Client: The target is YloU, a putative alkaline shock family protein from Nonomuraea: MTLPAHGVLIPAQRIPAEQRGRTRIEDRVVSSIALQAANEVEQVREVLHRRSPAARVDGDLTTIRVDVALDYPAPVRTIASEIRNHVARRVLELTGLEVAQVDVRVTSLEVRS

The starting design is an antibody Fv: VH: QVQLQESGPGLVKPSETLSLTCTVSGFSDDDDDFHWVRQAPGKGLEWLGVIELTGTTNYNTPFTSRLTISVDTSKNQFSLKLSSVTAADTAVYYCARQTFIGDWHWGQGTLVTVSS VL: EIVLTQSPDFQSVTPKEKVTITCRASQSIGMNLHWYQQKPDQSPKLLIKHVKRLMSGIPSRFSGSGSGTDFTLTINSLEAEDAATYYCQQIFDLPITFGQGTKLEIK

Structure prediction before any mutation:
């Protein structure tokens, strides 16, 4: 429920094709729901696209990682908790999957122009 | 199948740098994280730090001044250096791979003894 | 830092009996908790991920429950090979932390 303290940069390294082919249709659907849900939180300035899907489905559970930029100034822990709760709620509502983990990564704090 | 193997000297002198390498059977996912964890004899597990494939690291607070974790994806290796060691750093050192879906895969561990 | 407190520290148990080990987190961690078994001179073995997901190859006598701050590992009918030290691990936030361990012995 608490935002991890570090940001994640997606490497540009070549990933073997067989490993990339593990992206499944349900992963993409859950990812789309999660990204939209994160974007619905007021202080989220931008939901950043990852090279890999934001979600993985593992049986009846799903694990989600979303990257966001927030408006500055922001109570980062409070906003991250709000994002986490909202994403988990929306995914459960729309897919029925239990959400094992939502990892919210704040990549930047940006001044609203 | 996918394996992790720690390597490095088992004996290190006080004040010197402990250096270990973990060899991983292939890097398979952009979101895998690679950890170092240690266990002093007869004691519990102590997390040291993590590295992502991008090179981004996070270290446990007591180690921030002494610890360096690095990755070399061309060799499928990540490494640990712990400077200025004392007898308190004697432990079994484990490397571990954390997958996006929450699996943790552990190496077999290597004992490092800090002694004159 | 999230502290994980296990109970009990040590338990001597008759074979075939039910064993319950608890782990309490100092703050809510949702389902971000794993359980490990460690035998002497071996690396930790992941038994259960995300509170209740049993890893492949782990006997069905092991189960996990809980959420938030209170978690339980249950061994429904203890076998001799289950004598080991058990650890909980939180993966909610850095630094990653472990419980202090629960040592199980066979009577």

How does it sit on the target?

Consultant: The structures and outcomes here are all predictions, with no binding measurements behind them. Numbering is sequential along each chain. In CDR-H3, VH F100 lies across target A54, A55, R56, T63, I64 and R65, with VH I101 beside it, while VH D31 pairs with target arginines. VL K49, K52 and R53 face an acidic patch of target D58, D60 and E98. VL M31, N32 and H50 gather around target A100 and Q101, and VL F92 meets a helix at target R84.

Client: The first trial is VH S28V, at a CDR-H1 serine with no stable target contact. What happens?

Consultant: The modelled interaction is essentially unchanged. Valine finds no lasting partner either. The pose shifts, separating VH D31 from target R65 and VL M31 from target A100. The starting design remains the parent, meaning the best so far, on which each mutation is made.

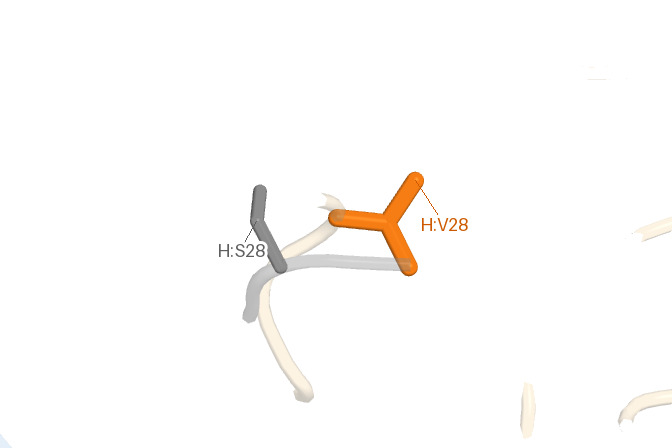
VH S28V, with the old binder laid onto the new pose, shows the old side chain in gray and the new in orange, while target residues, blue in close-ups, are too distant to appear. The close-ups each come from a single predicted structure, whose polar contacts are dashed; the text counts only contacts that most of the models share.

Client: VL R53, in CDR-L2, forms salt bridges with target D58 and D60 and rests against L61. What about R53E?

Consultant: That is expected to be a weaker binder. Its pose is uncertain, but placing a negative charge beside aspartates probably turns attraction into repulsion.

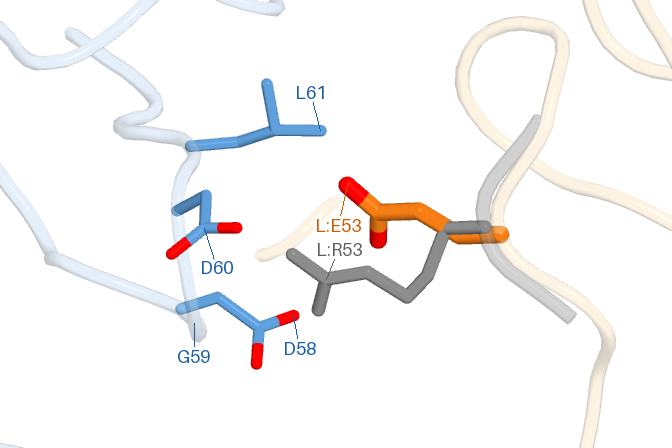
VL R53E is shown with target D58, G59, D60 and L61.

Client: VL D93, in CDR-L3, has no consistent partner on the target. How does D93L fare?

Consultant: The modelled interaction gets weaker, and no reliable pose emerges. The parent's contacts do not explain the loss.

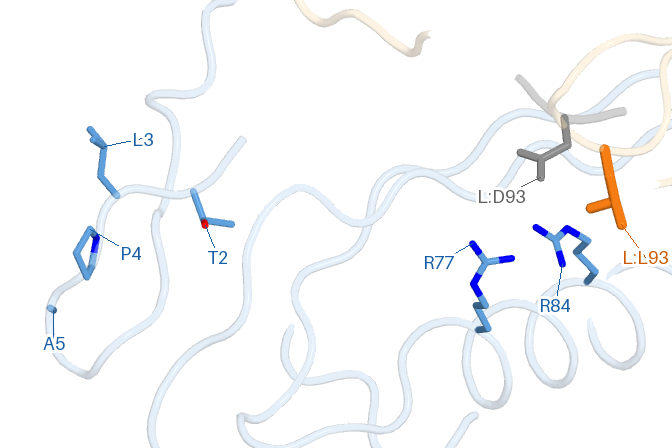
VL D93L appears with target T2 through A5, R77 and R84.

Client: And VL K49N, at a framework lysine that pairs with target D58?

Consultant: A weaker binder is expected, with no dependable placement on the target. Asparagine is shorter and neutral, so it presumably cannot replace the lysine's attraction to the acidic patch.

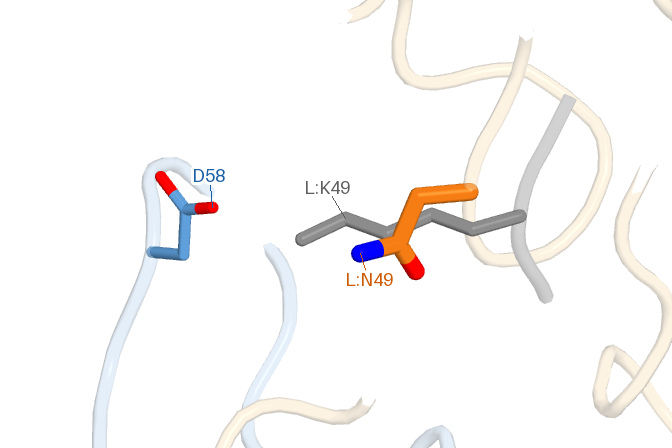
VL K49N is shown beside target D58.

Client: Back at VL D93, with its lack of steady contacts, what does D93V do?

Consultant: It weakens the modelled interaction and leaves the pose unresolved. Leucine and valine both fall short, which suggests that the aspartate's charge or polarity matters.

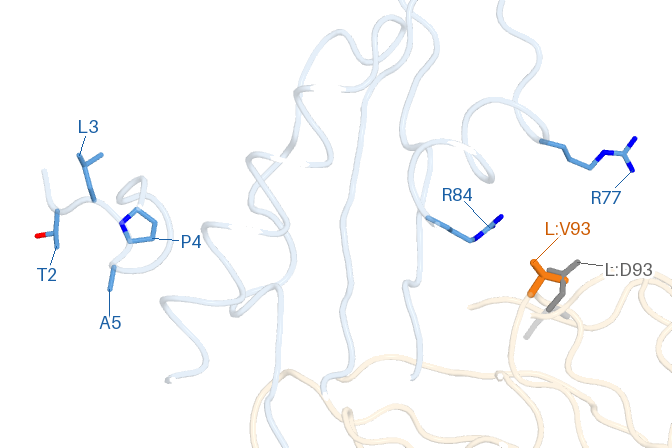
VL D93V appears with target T2 through A5, R77 and R84.

Client: VL N32, in CDR-L1, lies against target Q101. What comes of N32V?

Consultant: This variant is expected to be a stronger binder and becomes the parent. Valine still meets target Q101, while the pose shifts and VL M31 leaves target A100. A compact nonpolar group may fit against the glutamine's carbon chain better than an amide, which is costly to strip of water.

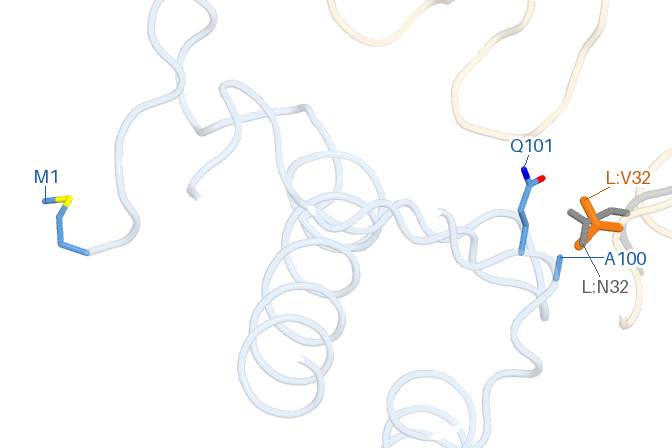
VL N32V is shown with target M1, A100 and Q101.

Client: VL H50, in CDR-L2, touches target A100 and hydrogen bonds to Q101. What about H50S?

Consultant: The modelled interaction gets much weaker. No trustworthy pose is available, but serine is probably too short to supply either the packing or the hydrogen bond.

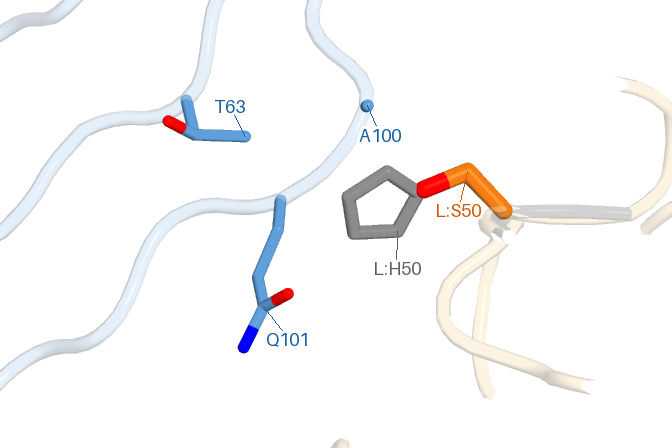
VL H50S, laid onto the parent's pose, appears with target T63, A100 and Q101.

Client: And VL H50V, replacing the same histidine at target A100 and Q101?

Consultant: It too is expected to be a far weaker binder, again without a settled pose. Neither a small polar nor a small nonpolar residue substitutes, so the ring's combination of reach and hydrogen bonding seems important.

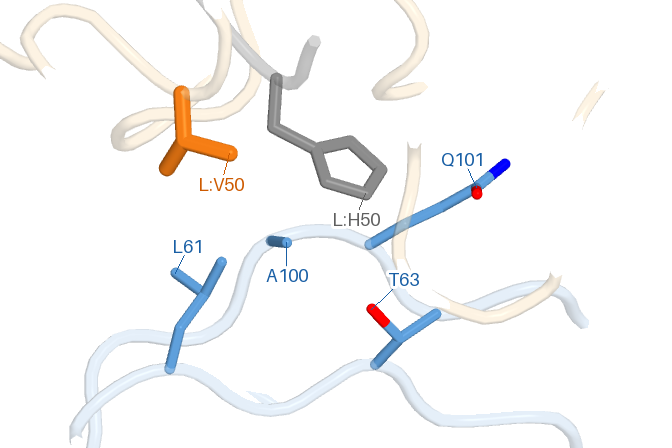
VL H50V is shown with target L61, T63, A100 and Q101.

Client: In this parent, VH I101 rests against target R56 and D58. How does I101Y do?

Consultant: The modelled interaction weakens. Tyrosine touches the same residues, but the pose moves and VH D31 loses its salt bridge to target R50 and hydrogen bond to S52. The ring may be too bulky to fit without displacing its surroundings.

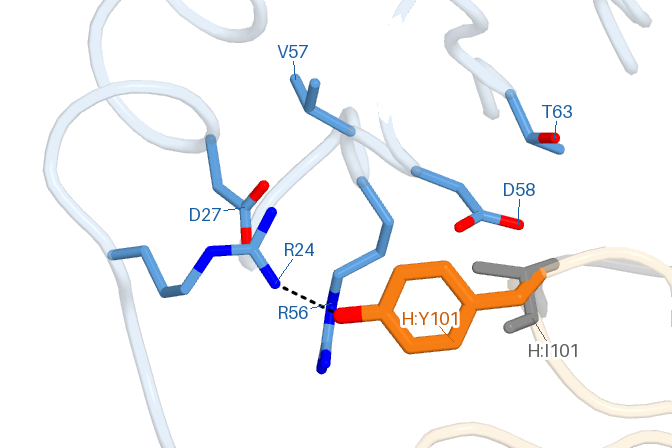
VH I101Y appears with target residues including R56, V57, D58 and T63.

Client: VH D31, in CDR-H1, pairs with target R50 and R56, hydrogen bonds to S52 and has a backbone hydrogen bond with R65. What does D31Y do?

Consultant: Predicted binding stays about level, so the parent is kept. In a shifted pose, tyrosine only grazes target R65, and VH D29 loses its salt bridge to target R56. The contacts do not explain why these losses cost so little.

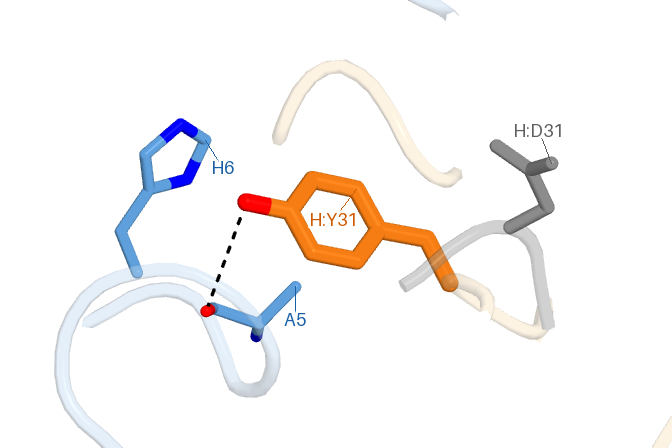
VH D31Y, with the old binder laid onto the new pose, appears with target A5 and H6.

Client: What about VH I101Q, at the isoleucine against target R56 and D58?

Consultant: That is expected to be a much weaker binder, and it cannot be placed with confidence. Although those target residues are charged, the position probably needs a nonpolar group against their carbon portions.

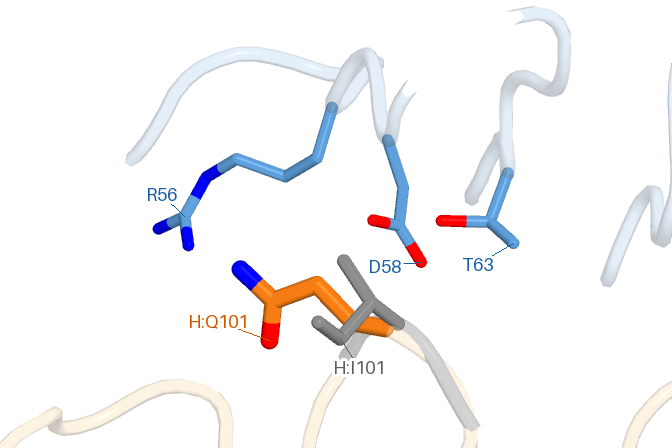
VH I101Q, laid onto the parent's pose, is shown with target R56, D58 and T63.

Client: VH E52, in CDR-H2, lies against target R105 and forms a salt bridge with it. What follows from E52R?

Consultant: The modelled interaction is about as strong as before, and the parent stays. The pose adjusts, with the new arginine near target R105 despite their like charges. That salt bridge appears dispensable.

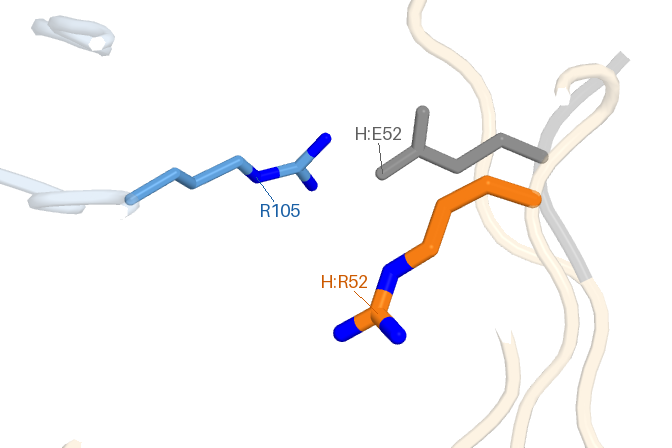
VH E52R is shown beside target R105.

Client: VH S28 still has no stable contact. How does S28V fare on the parent carrying VL N32V?

Consultant: Here the modelled interaction gets stronger, and the mutation is carried forward. The pose shifts, yet valine gains no steady contact, so the cause is unclear. Its effect seems to depend on the background, since it is neutral without VL N32V.

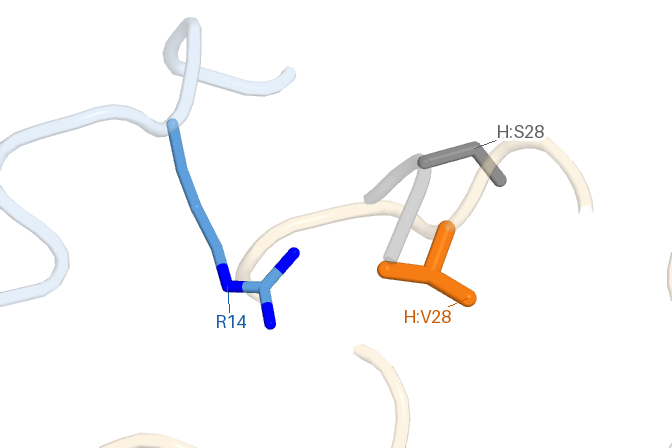
VH S28V, with the old binder laid onto the new pose, appears with target R14.

Client: VL V32 sits against target Q101. What about V32M?

Consultant: It is expected to be a weaker binder. Methionine reaches target A100, Q101 and V102, and the shifted pose brings VH T73 against target V8. Broader contact need not mean better fit: this site may prefer a short, rigid nonpolar group to a long, flexible one.

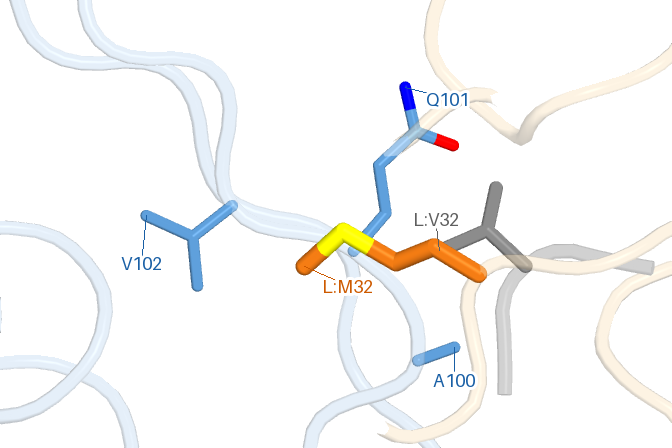
VL V32M is shown with target A100, Q101 and V102.

Client: VH F100 now covers target strand residues A55, R56, T63, I64 and R65. What does F100W do?

Consultant: Expected binding is much the same, so phenylalanine stays. Tryptophan covers those residues plus target A54, though in a different pose. This surface apparently accommodates either aromatic side chain.

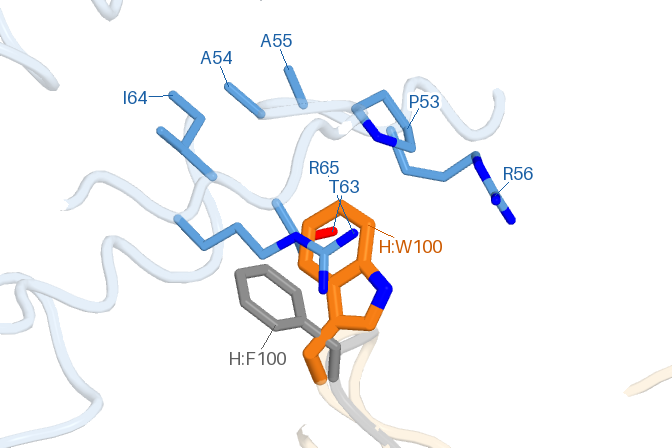
VH F100W, with the old binder laid onto the new pose, appears with target P53 through R56 and T63 through R65.

Client: And VH I101L, changing the side chain that meets target R56 and D58?

Consultant: This is expected to be a much stronger binder, and it becomes the parent. Leucine keeps the same partners, but the pose shifts. VH F100 gains a backbone hydrogen bond with target T63, VH F27 meets target Q13, and VL R53 pairs with target E98. Meanwhile, VL M31 leaves target E98 and VL K49 loses its bridge to target D58. Leucine is nonpolar like isoleucine but branches farther from the backbone, which may let the loop seat better without tyrosine's bulk.

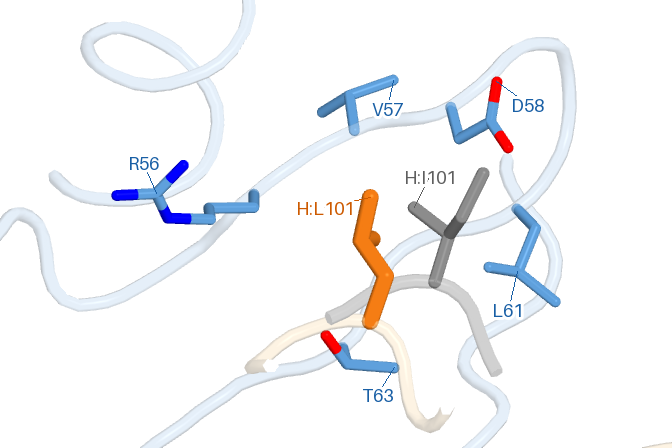
VH I101L is shown with target R56, V57, D58, L61 and T63.

Client: VL F92, in CDR-L3, leans on target R84. What happens with F92S?

Consultant: The modelled interaction gets weaker. The pose moves and serine holds no lasting contact, probably because it lacks the broad face that an aromatic ring offers arginine.

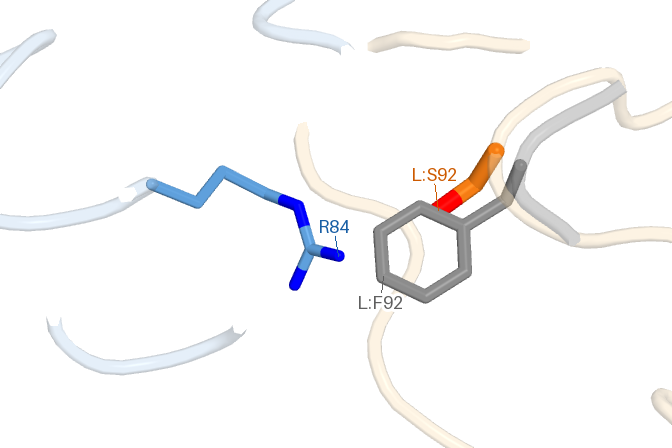
VL F92S appears beside target R84.

Client: VH E52 still pairs with target R105. How does E52G do?

Consultant: A far weaker binder is expected. Glycine makes no stable contact, while VH D33 takes up target R105 and VH D31 trades target S52 for R50. The backbone hydrogen bond between VH F100 and target T63 disappears, as does the bridge from VL R53 to target E98. Since arginine is tolerated here, the likely cause is lost side-chain bulk or a looser backbone, more than lost charge.

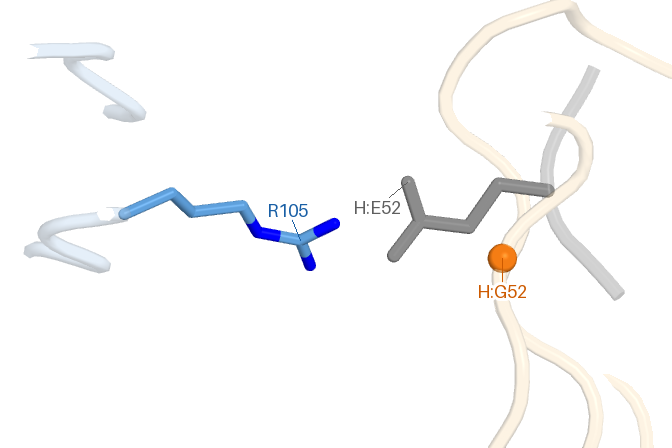
VH E52G is shown with target R105.

Client: Which design ranks highest overall?

Consultant: The one carrying VL N32V, VH S28V and VH I101L, which is expected to be a much stronger binder than the start: VH: QVQLQESGPGLVKPSETLSLTCTVSGFVDDDDDFHWVRQAPGKGLEWLGVIELTGTTNYNTPFTSRLTISVDTSKNQFSLKLSSVTAADTAVYYCARQTFLGDWHWGQGTLVTVSS VL: EIVLTQSPDFQSVTPKEKVTITCRASQSIGMVLHWYQQKPDQSPKLLIKHVKRLMSGIPSRFSGSGSGTDFTLTINSLEAEDAATYYCQQIFDLPITFGQGTKLEIK

Its interface is confidently predicted. VH V28 now lies against target I10, VH F27 covers the target loop from A12 to I15, and VL D93 pairs with target R77, a possible clue to the preference for aspartate there.

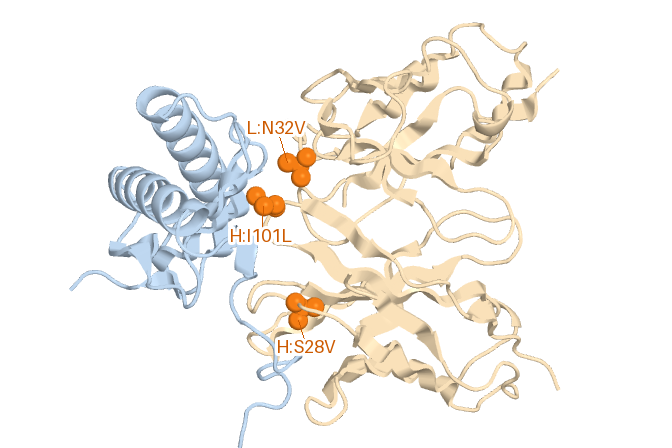
The whole complex shows the target in pale blue and the binder in pale orange, with side chains that differ from the start as orange spheres.

Client: So what does this target want from a binder?

Consultant: The predictions favor nonpolar packing on the target's strands: an aromatic at VH 100, leucine at VH 101 against target R56 and D58, and compact valine at VL 32 with histidine at VL 50 around target Q101. Around these, they favor positive charge at VL 53 facing the acidic patch, phenylalanine at VL 92 on target R84, and aspartate at VL 93. Valine at VH 28 helps in the presence of VL V32. Lysine at VL 49 is preferred in the starting design, though its salt bridge is absent from the best one.

They disfavor tyrosine or glutamine at VH 101, methionine at VL 32, small replacements at VL 50 or 92, an acid at VL 53, aliphatic residues at VL 93, and glycine at VH 52. The salt bridges of VH D31 and E52 look more negotiable, since tyrosine and arginine, respectively, leave predicted binding about the same.